# Side-chain swaps in a minibinder for an ArsR/SmtB family transcription factor

The binder covers a surface formed by a helix, neighbouring strands and the N-terminal tail of an ArsR/SmtB family transcription factor from Paenibacillus massiliensis. All structures here are computed models of the target with its 81-residue minibinder, and every binding outcome is predicted from them, not measured.

Target sequence: MRTPTIPDTSTLNLTTVFNALGDPIRMKIAHCLASSGEKNCSAFEVGHISKSTLSHHIKILREAGVIQPRIEGKQHYYSIRKKDLNHRFPGILDLIIAEGGEEK

Starting binder: SEEKRRARALAEDMLAELEGASDAQADRIMELFFDLAWDLGVEVDDFYEALEELFGKLPSRRGRRNMRRAREIYERERARQ

Computed backbone of the complex, before any changes:
């Protein structure tokens, strides 16, 4: 089974990152990962959304370079790309942590 | 085994989401479930085996159409390893 492709750090684009975070569910996922570290995909508790909808949101975050996969044995985890995001866009992770958990 | 049980559960969830879906929606749902199998650490072969078993119990025109698309996606994913 292939590991999904993620963008190189040098190709991270702020507009793409903002578009990926411009959804309440994706912001909630990003906040959860930024605040708690790594999570297996099954641990994302995002309410009543279908599994296909969750898969869609994960793909958008991954392809934008916000999150990265890691394999440990048979376990697959996601984490925020903290080092890369802080390097390219100082302050963005602090904003996600401070504001990203707010429900409407 | 635990691995096969997880694969079966995922296949059952996919079938549930396919209910009432248009052909275009069904194709997208199936693509996203194959992606989700990787995200959850479910082996694609186990997932497809479970799909074959479950689709075999649902002999309908839409079920056979969806199974053909699932087989196409599966073969593509196997080839990308």

At the start, binder helices 1 and 2 meet target K51, S52, S55 and H56, while the end of helix 2 reaches the strands and tail. Each step alters the current lead, the best design so far, and is compared with it.

Step 1. D39L replaces a helix 2 aspartate that lies against target C41 and hydrogen-bonds to Y78. Predicted binding is weaker, and the starting design remains the current lead. The leucine meets target I58 and Y78, but the hydrogen bond is gone and binder L40 loses target C41 and S42. In this setting, those losses may outweigh the added nonpolar contact.

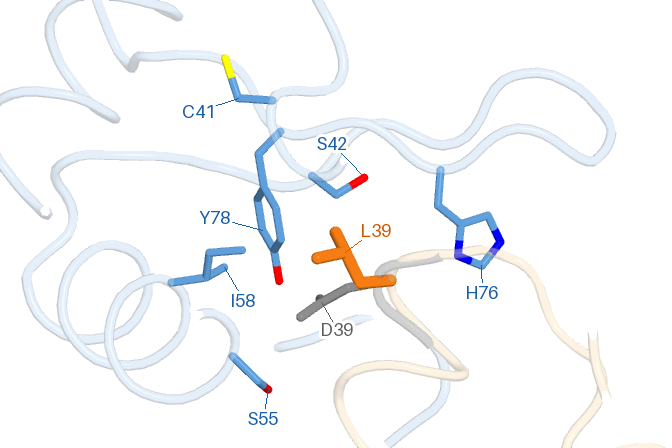
D39L near target C41, I58 and Y78, with the old side chain gray, the new one orange and target residues blue. Only one of the repeated predictions is pictured each time, with dashes for its possible hydrogen bonds; only those that persist from model to model count as bonds in the text.

Step 2. D13Y changes the helix 1 aspartate that forms a salt bridge with target K51. Predicted affinity falls sharply. The model cannot place the binder reliably, plausibly because a neutral ring cannot replace the charge pair.

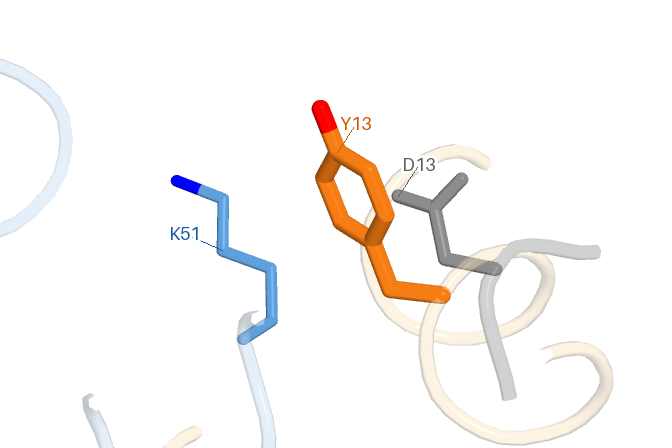
D13Y beside target K51.

Step 3. L32N and G41S come together. Binder L32, in helix 2, rests against target S52, S55 and H56, while loop residue G41 only grazes K74 and H76. Predicted affinity rises, and this becomes the current lead. N32 keeps the main-chain hydrogen bond to target S55 and adds a bond to the backbone of S52. S41 bonds to the backbone of target H76, and binder W38 trades target R2 for Y78. Small polar side chains may suit these exposed backbone groups, though neither swap can be credited alone.

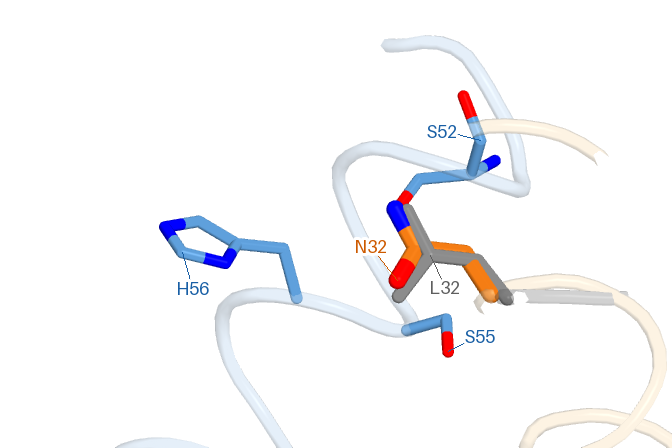
L32N among target S52, S55 and H56.

Step 4. D13N puts an amide in place of the carboxylate paired with target K51. The design is much less likely to bind, by the model, and is dropped. No dependable complex emerges. Since asparagine is nearly the size of aspartate, the missing charge is the probable cause.

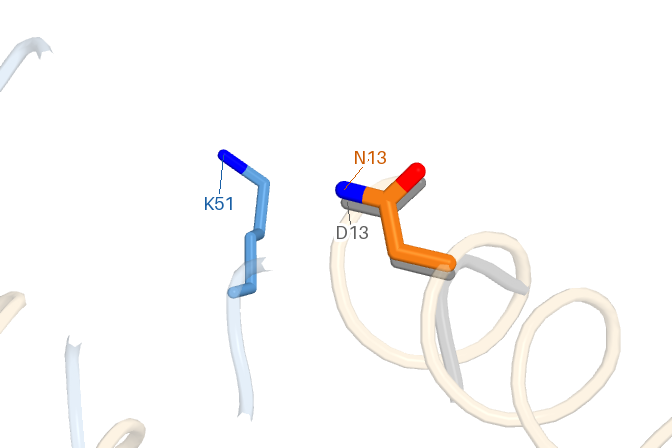
D13N next to target K51.

Step 5. L40E alters a helix 2 leucine that by now has no consistent contact with the target. Predicted binding is stronger, and the swap is carried forward. E40 only brushes target K51, binder S41 bonds to the backbone of target K74, and binder N32 loosens against target S55. An extra negative charge near the lysine may help, although the contacts explain little.

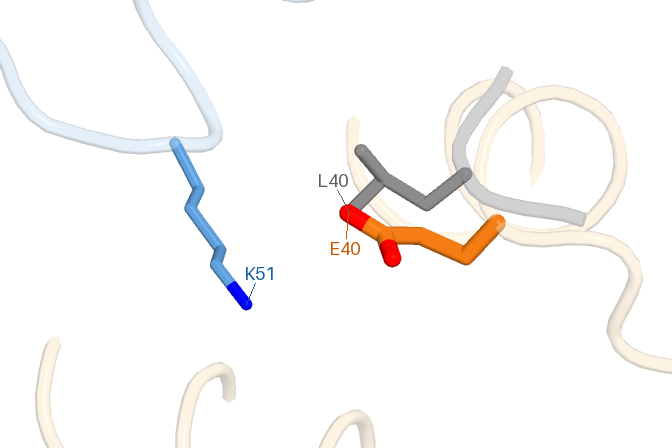
L40E with target K51.

Step 6. D39L returns, now in a binder carrying N32, E40 and S41, where D39 touches and hydrogen-bonds to target Y78. Predicted affinity is higher, making this the current lead. L39 lies against target Y77 and Y78, binder W38 also reaches Y77, and binder N32 gains target H56. Leucine plausibly suits these aromatic rings. The contrast with step 1 suggests that its value depends on its neighbours, perhaps because position 40 no longer has contacts with target C41 and S42 to lose.

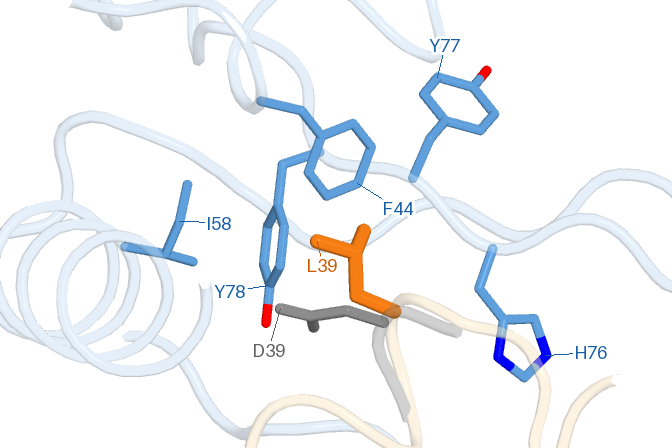
D39L near target I58, Y77 and Y78.

Step 7. E43M changes a loop glutamate resting against target M1. Predicted affinity is essentially unchanged, so the current lead stays. Methionine makes the same contact, suggesting that either long side chain will serve.

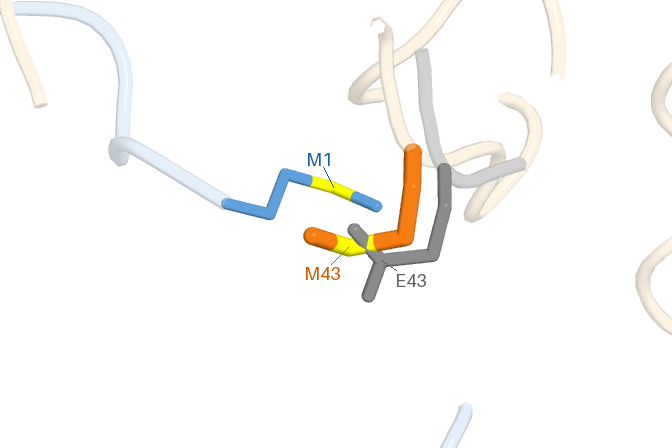
E43M beside target M1.

Step 8. E3D shortens the helix 1 side chain that forms a salt bridge with target K74. Predicted binding holds about level, and the swap is not kept. D3 finds no lasting partner, so the bridge appears to contribute little.

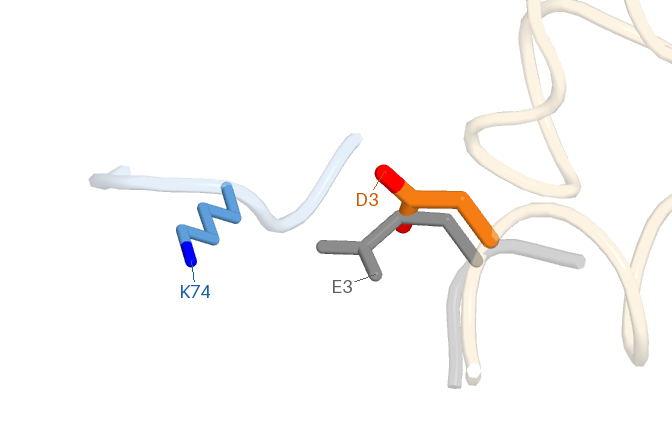
E3D with target K74.

Step 9. D13S is combined with N32V. Binder D13 pairs with target K51, while N32 bonds to the backbone of target S52 and touches H56. Predicted affinity is far lower, and both swaps are dropped. S13 still meets K51, but the salt bridge passes to binder E40. V32 contacts target S52 and S55 without the bond to S52. Either loss could matter, and the substitute bridge apparently does not compensate.

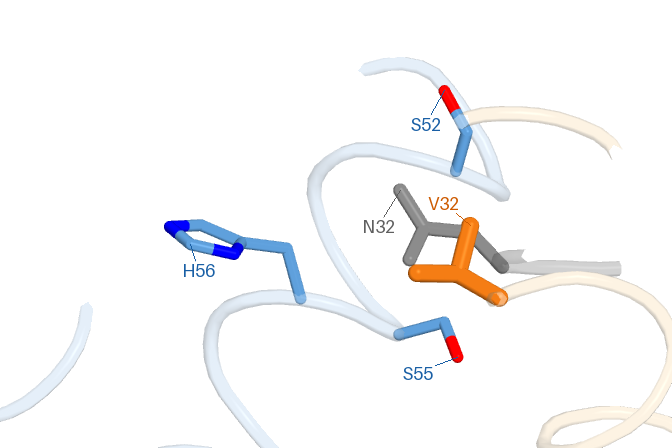
N32V among target S52, S55 and H56.

Step 10. E3K reverses the charge of the binder residue paired with target K74. The design is about as likely to bind, by the model, and the current lead stands. K3 makes no persistent contact. As in step 8, the bridge seems dispensable, perhaps because it is exposed to water.

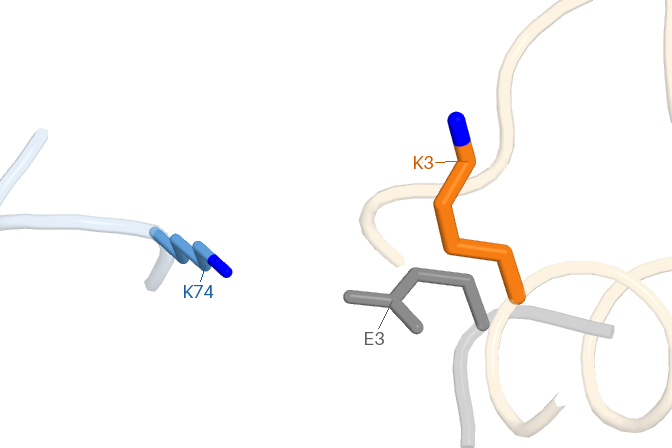
E3K with target K74.

Step 11. W38Q and V42I are made together. W38, in binder helix 2, nestles among target M1, T3, P4, P69, I71, H76, Y77 and Y78 and hydrogen-bonds to H76; loop residue V42 just skims M1. Predicted binding is much weaker, and neither swap is kept. The model finds no convincing arrangement. Losing the broad indole ring is the likelier cause, though the effects are not separated.

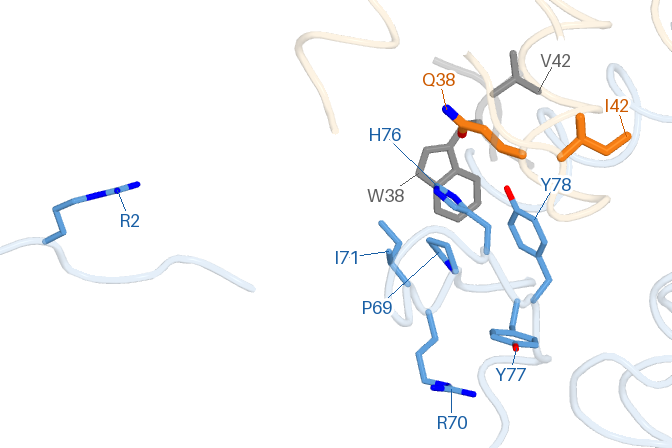
W38Q and V42I near target P69, I71, H76, Y77 and Y78.

Step 12. D13Y is paired with W38L, changing both the partner of target K51 and the ring between the target's tail and strands. Predicted affinity drops steeply, leaving the current lead in place. Again the binder cannot be positioned with confidence. Leucine may be too small for the pocket, but D13Y was already damaging alone, so this step says little about W38L.

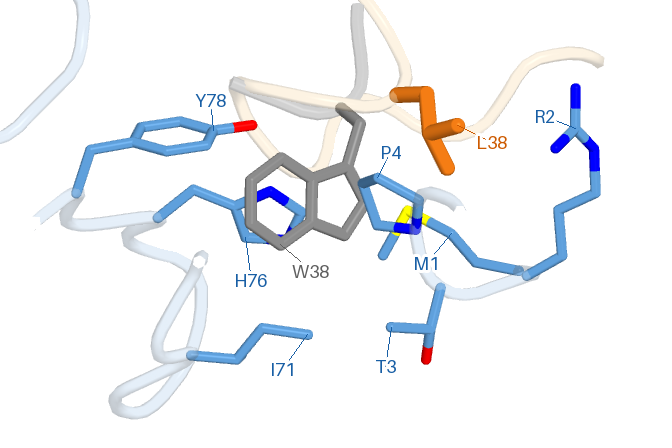
W38L near target P4, I71, H76 and Y78.

Step 13. F33L removes a helix 2 ring that lies against target K51 and S52. Predicted binding weakens greatly, and the swap is discarded. The binder shifts, leaving L33 without a steady partner. Binder D13 loses its packing with target K51, and E17 its bonds to the backbone of K51 and S52. Binder F34 and D35 instead meet target R2 and I58, respectively. The ring probably keeps both binder helices seated on the target helix.

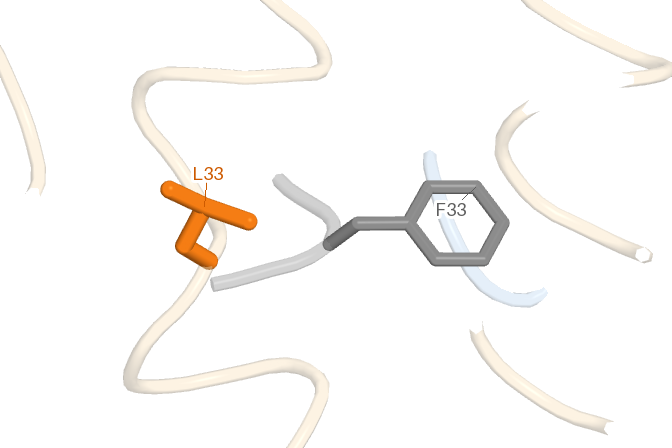
F33L, with the old binder laid onto the new pose and no target residue near enough to draw.

Step 14. L39E puts a charge where the binder's leucine meets target Y77 and Y78. The design is far less likely to bind, by the model, so L39 stays. E39 forms a salt bridge with target R62 and hydrogen bonds with H76 and Y78, but binder W38 loses target T3 and P69, and N32 loses H56. The new polar bonds seemingly cannot repay the disturbed packing.

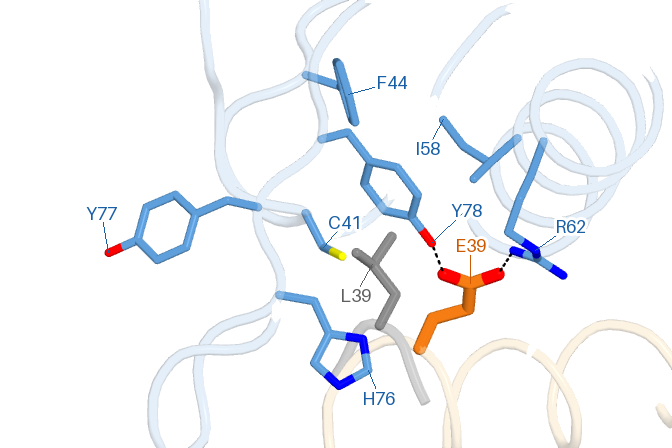
L39E near target R62, H76, Y77 and Y78.

Step 15. N32L and L39D restore two starting residues, replacing the asparagine bonded to target S52 and the leucine against Y77 and Y78. Predicted affinity is lower, and the current lead is retained. L32 lacks the bond to S52, while D39 regains its bond to Y78. Binder W38 loses target Y77 and a hydrogen bond to H76, and S41 loses K74. This fits steps 3 and 6 without apportioning the cost.

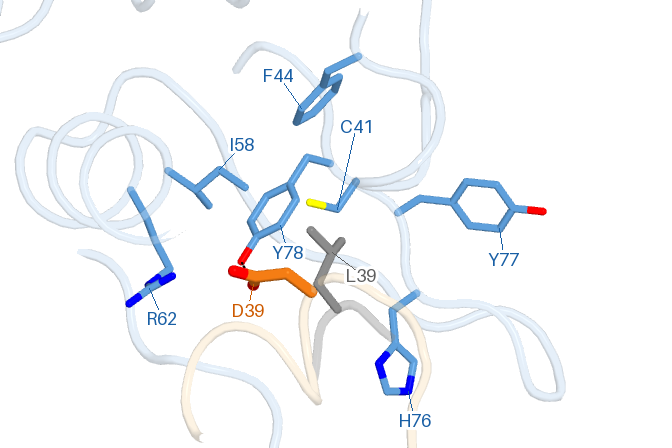
L39D near target C41, I58, Y77 and Y78.

Step 16. D13R and F33Y change two binder residues touching target K51, the aspartate that pairs with it and the ring that also covers S52. Predicted affinity falls, and the pair is set aside. Y33 preserves the ring's contacts. R13 places a positive charge beside K51, which now bridges to binder E40. Repulsion is a plausible cause, though the tyrosine is not tested alone.

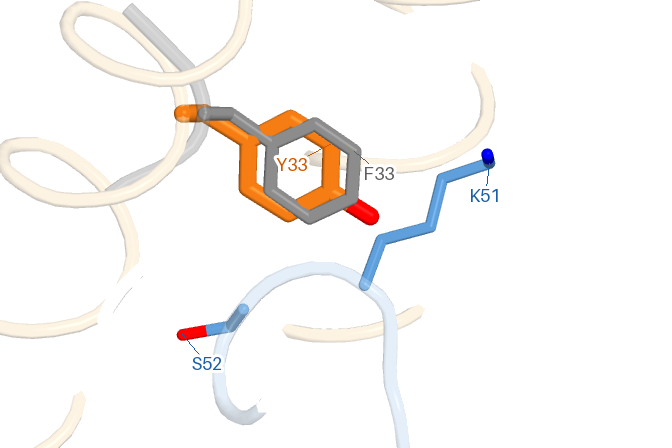
F33Y beside target K51 and S52.

Step 17. I29V trims a helix 2 residue touching target S52, while E77H changes a helix 4 residue that now has no regular contact. Predicted binding is much the same, and the current lead stays. V29 still reaches S52 and H77 remains free of the target, which may explain the tolerance.

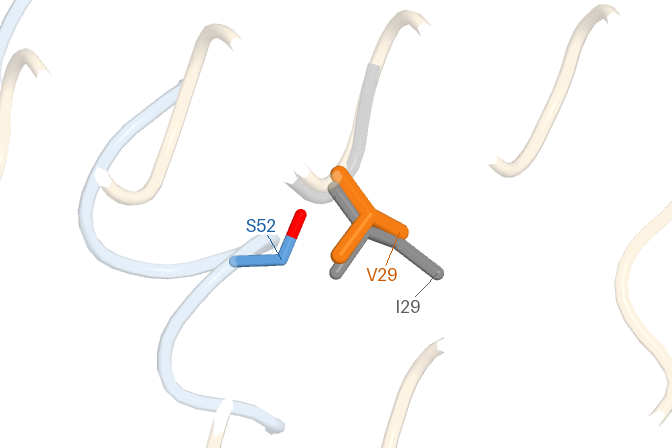
I29V next to target S52.

Step 18. R80L replaces a helix 4 arginine lying against the like-charged target R2. Predicted affinity shows no clear change, and the swap is not adopted. L80 keeps the contact and adds a main-chain hydrogen bond to R2, so the repulsion probably costs little.

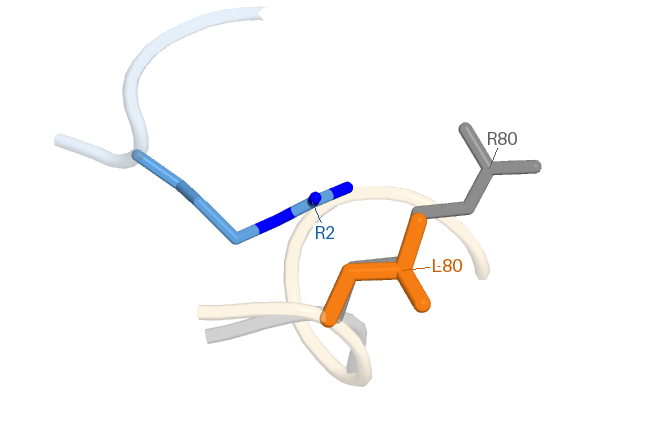
R80L beside target R2.

Step 19. L39R and E43G alter the binder residues against target Y77 and Y78 and against M1, respectively. Predicted binding is far weaker, and both are rejected. No reliable complex is modelled. Arginine may be unwelcome near the tyrosines and target R62, and glycine may loosen the loop, but their effects cannot be told apart.

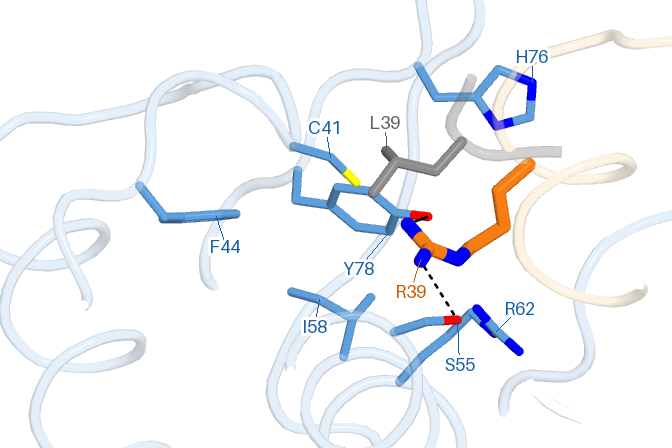
L39R near target I58, R62, H76 and Y78.

The best design is the one from step 6, carrying L32N, D39L, L40E and G41S. Its interface is modelled with confidence, and its predicted affinity is far higher than that of the starting binder.

Final binder: SEEKRRARALAEDMLAELEGASDAQADRIMENFFDLAWLESVEVDDFYEALEELFGKLPSRRGRRNMRRAREIYERERARQ

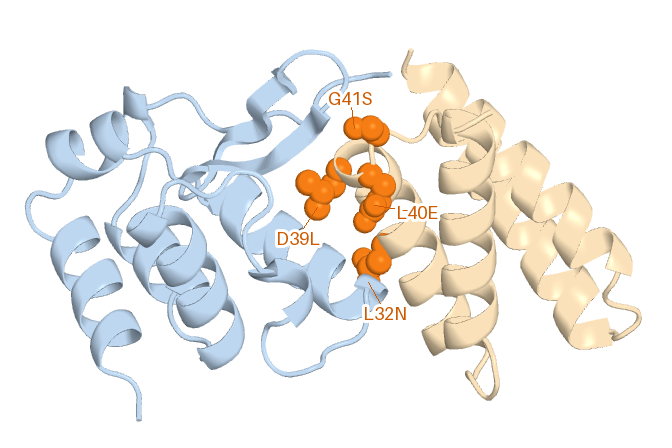
The final complex, with the target pale blue, the binder pale orange and side chains that differ from the start as orange spheres.

At the target helix, the predictions favor an aspartate at binder position 13 to pair with K51, and an aromatic ring at 33 to cover K51 and S52. Binder E17 and N32 supply hydrogen bonds to the backbone there, and glutamate is preferred to leucine at 40. At the target's strands and tail, they favor tryptophan at binder position 38 and, once its neighbours are changed, leucine at 39 against Y77 and Y78, with S41 bonding to nearby backbone. The evidence for N32, W38 and S41 comes from paired swaps and is less direct.

Binder positions 3, 29, 43, 77 and 80 tolerate some substitution. The changes to avoid, by the model, are removing the negative charge at 13, replacing the ring at 33 with leucine, putting a charge at 39 in the final setting and, probably, shrinking W38.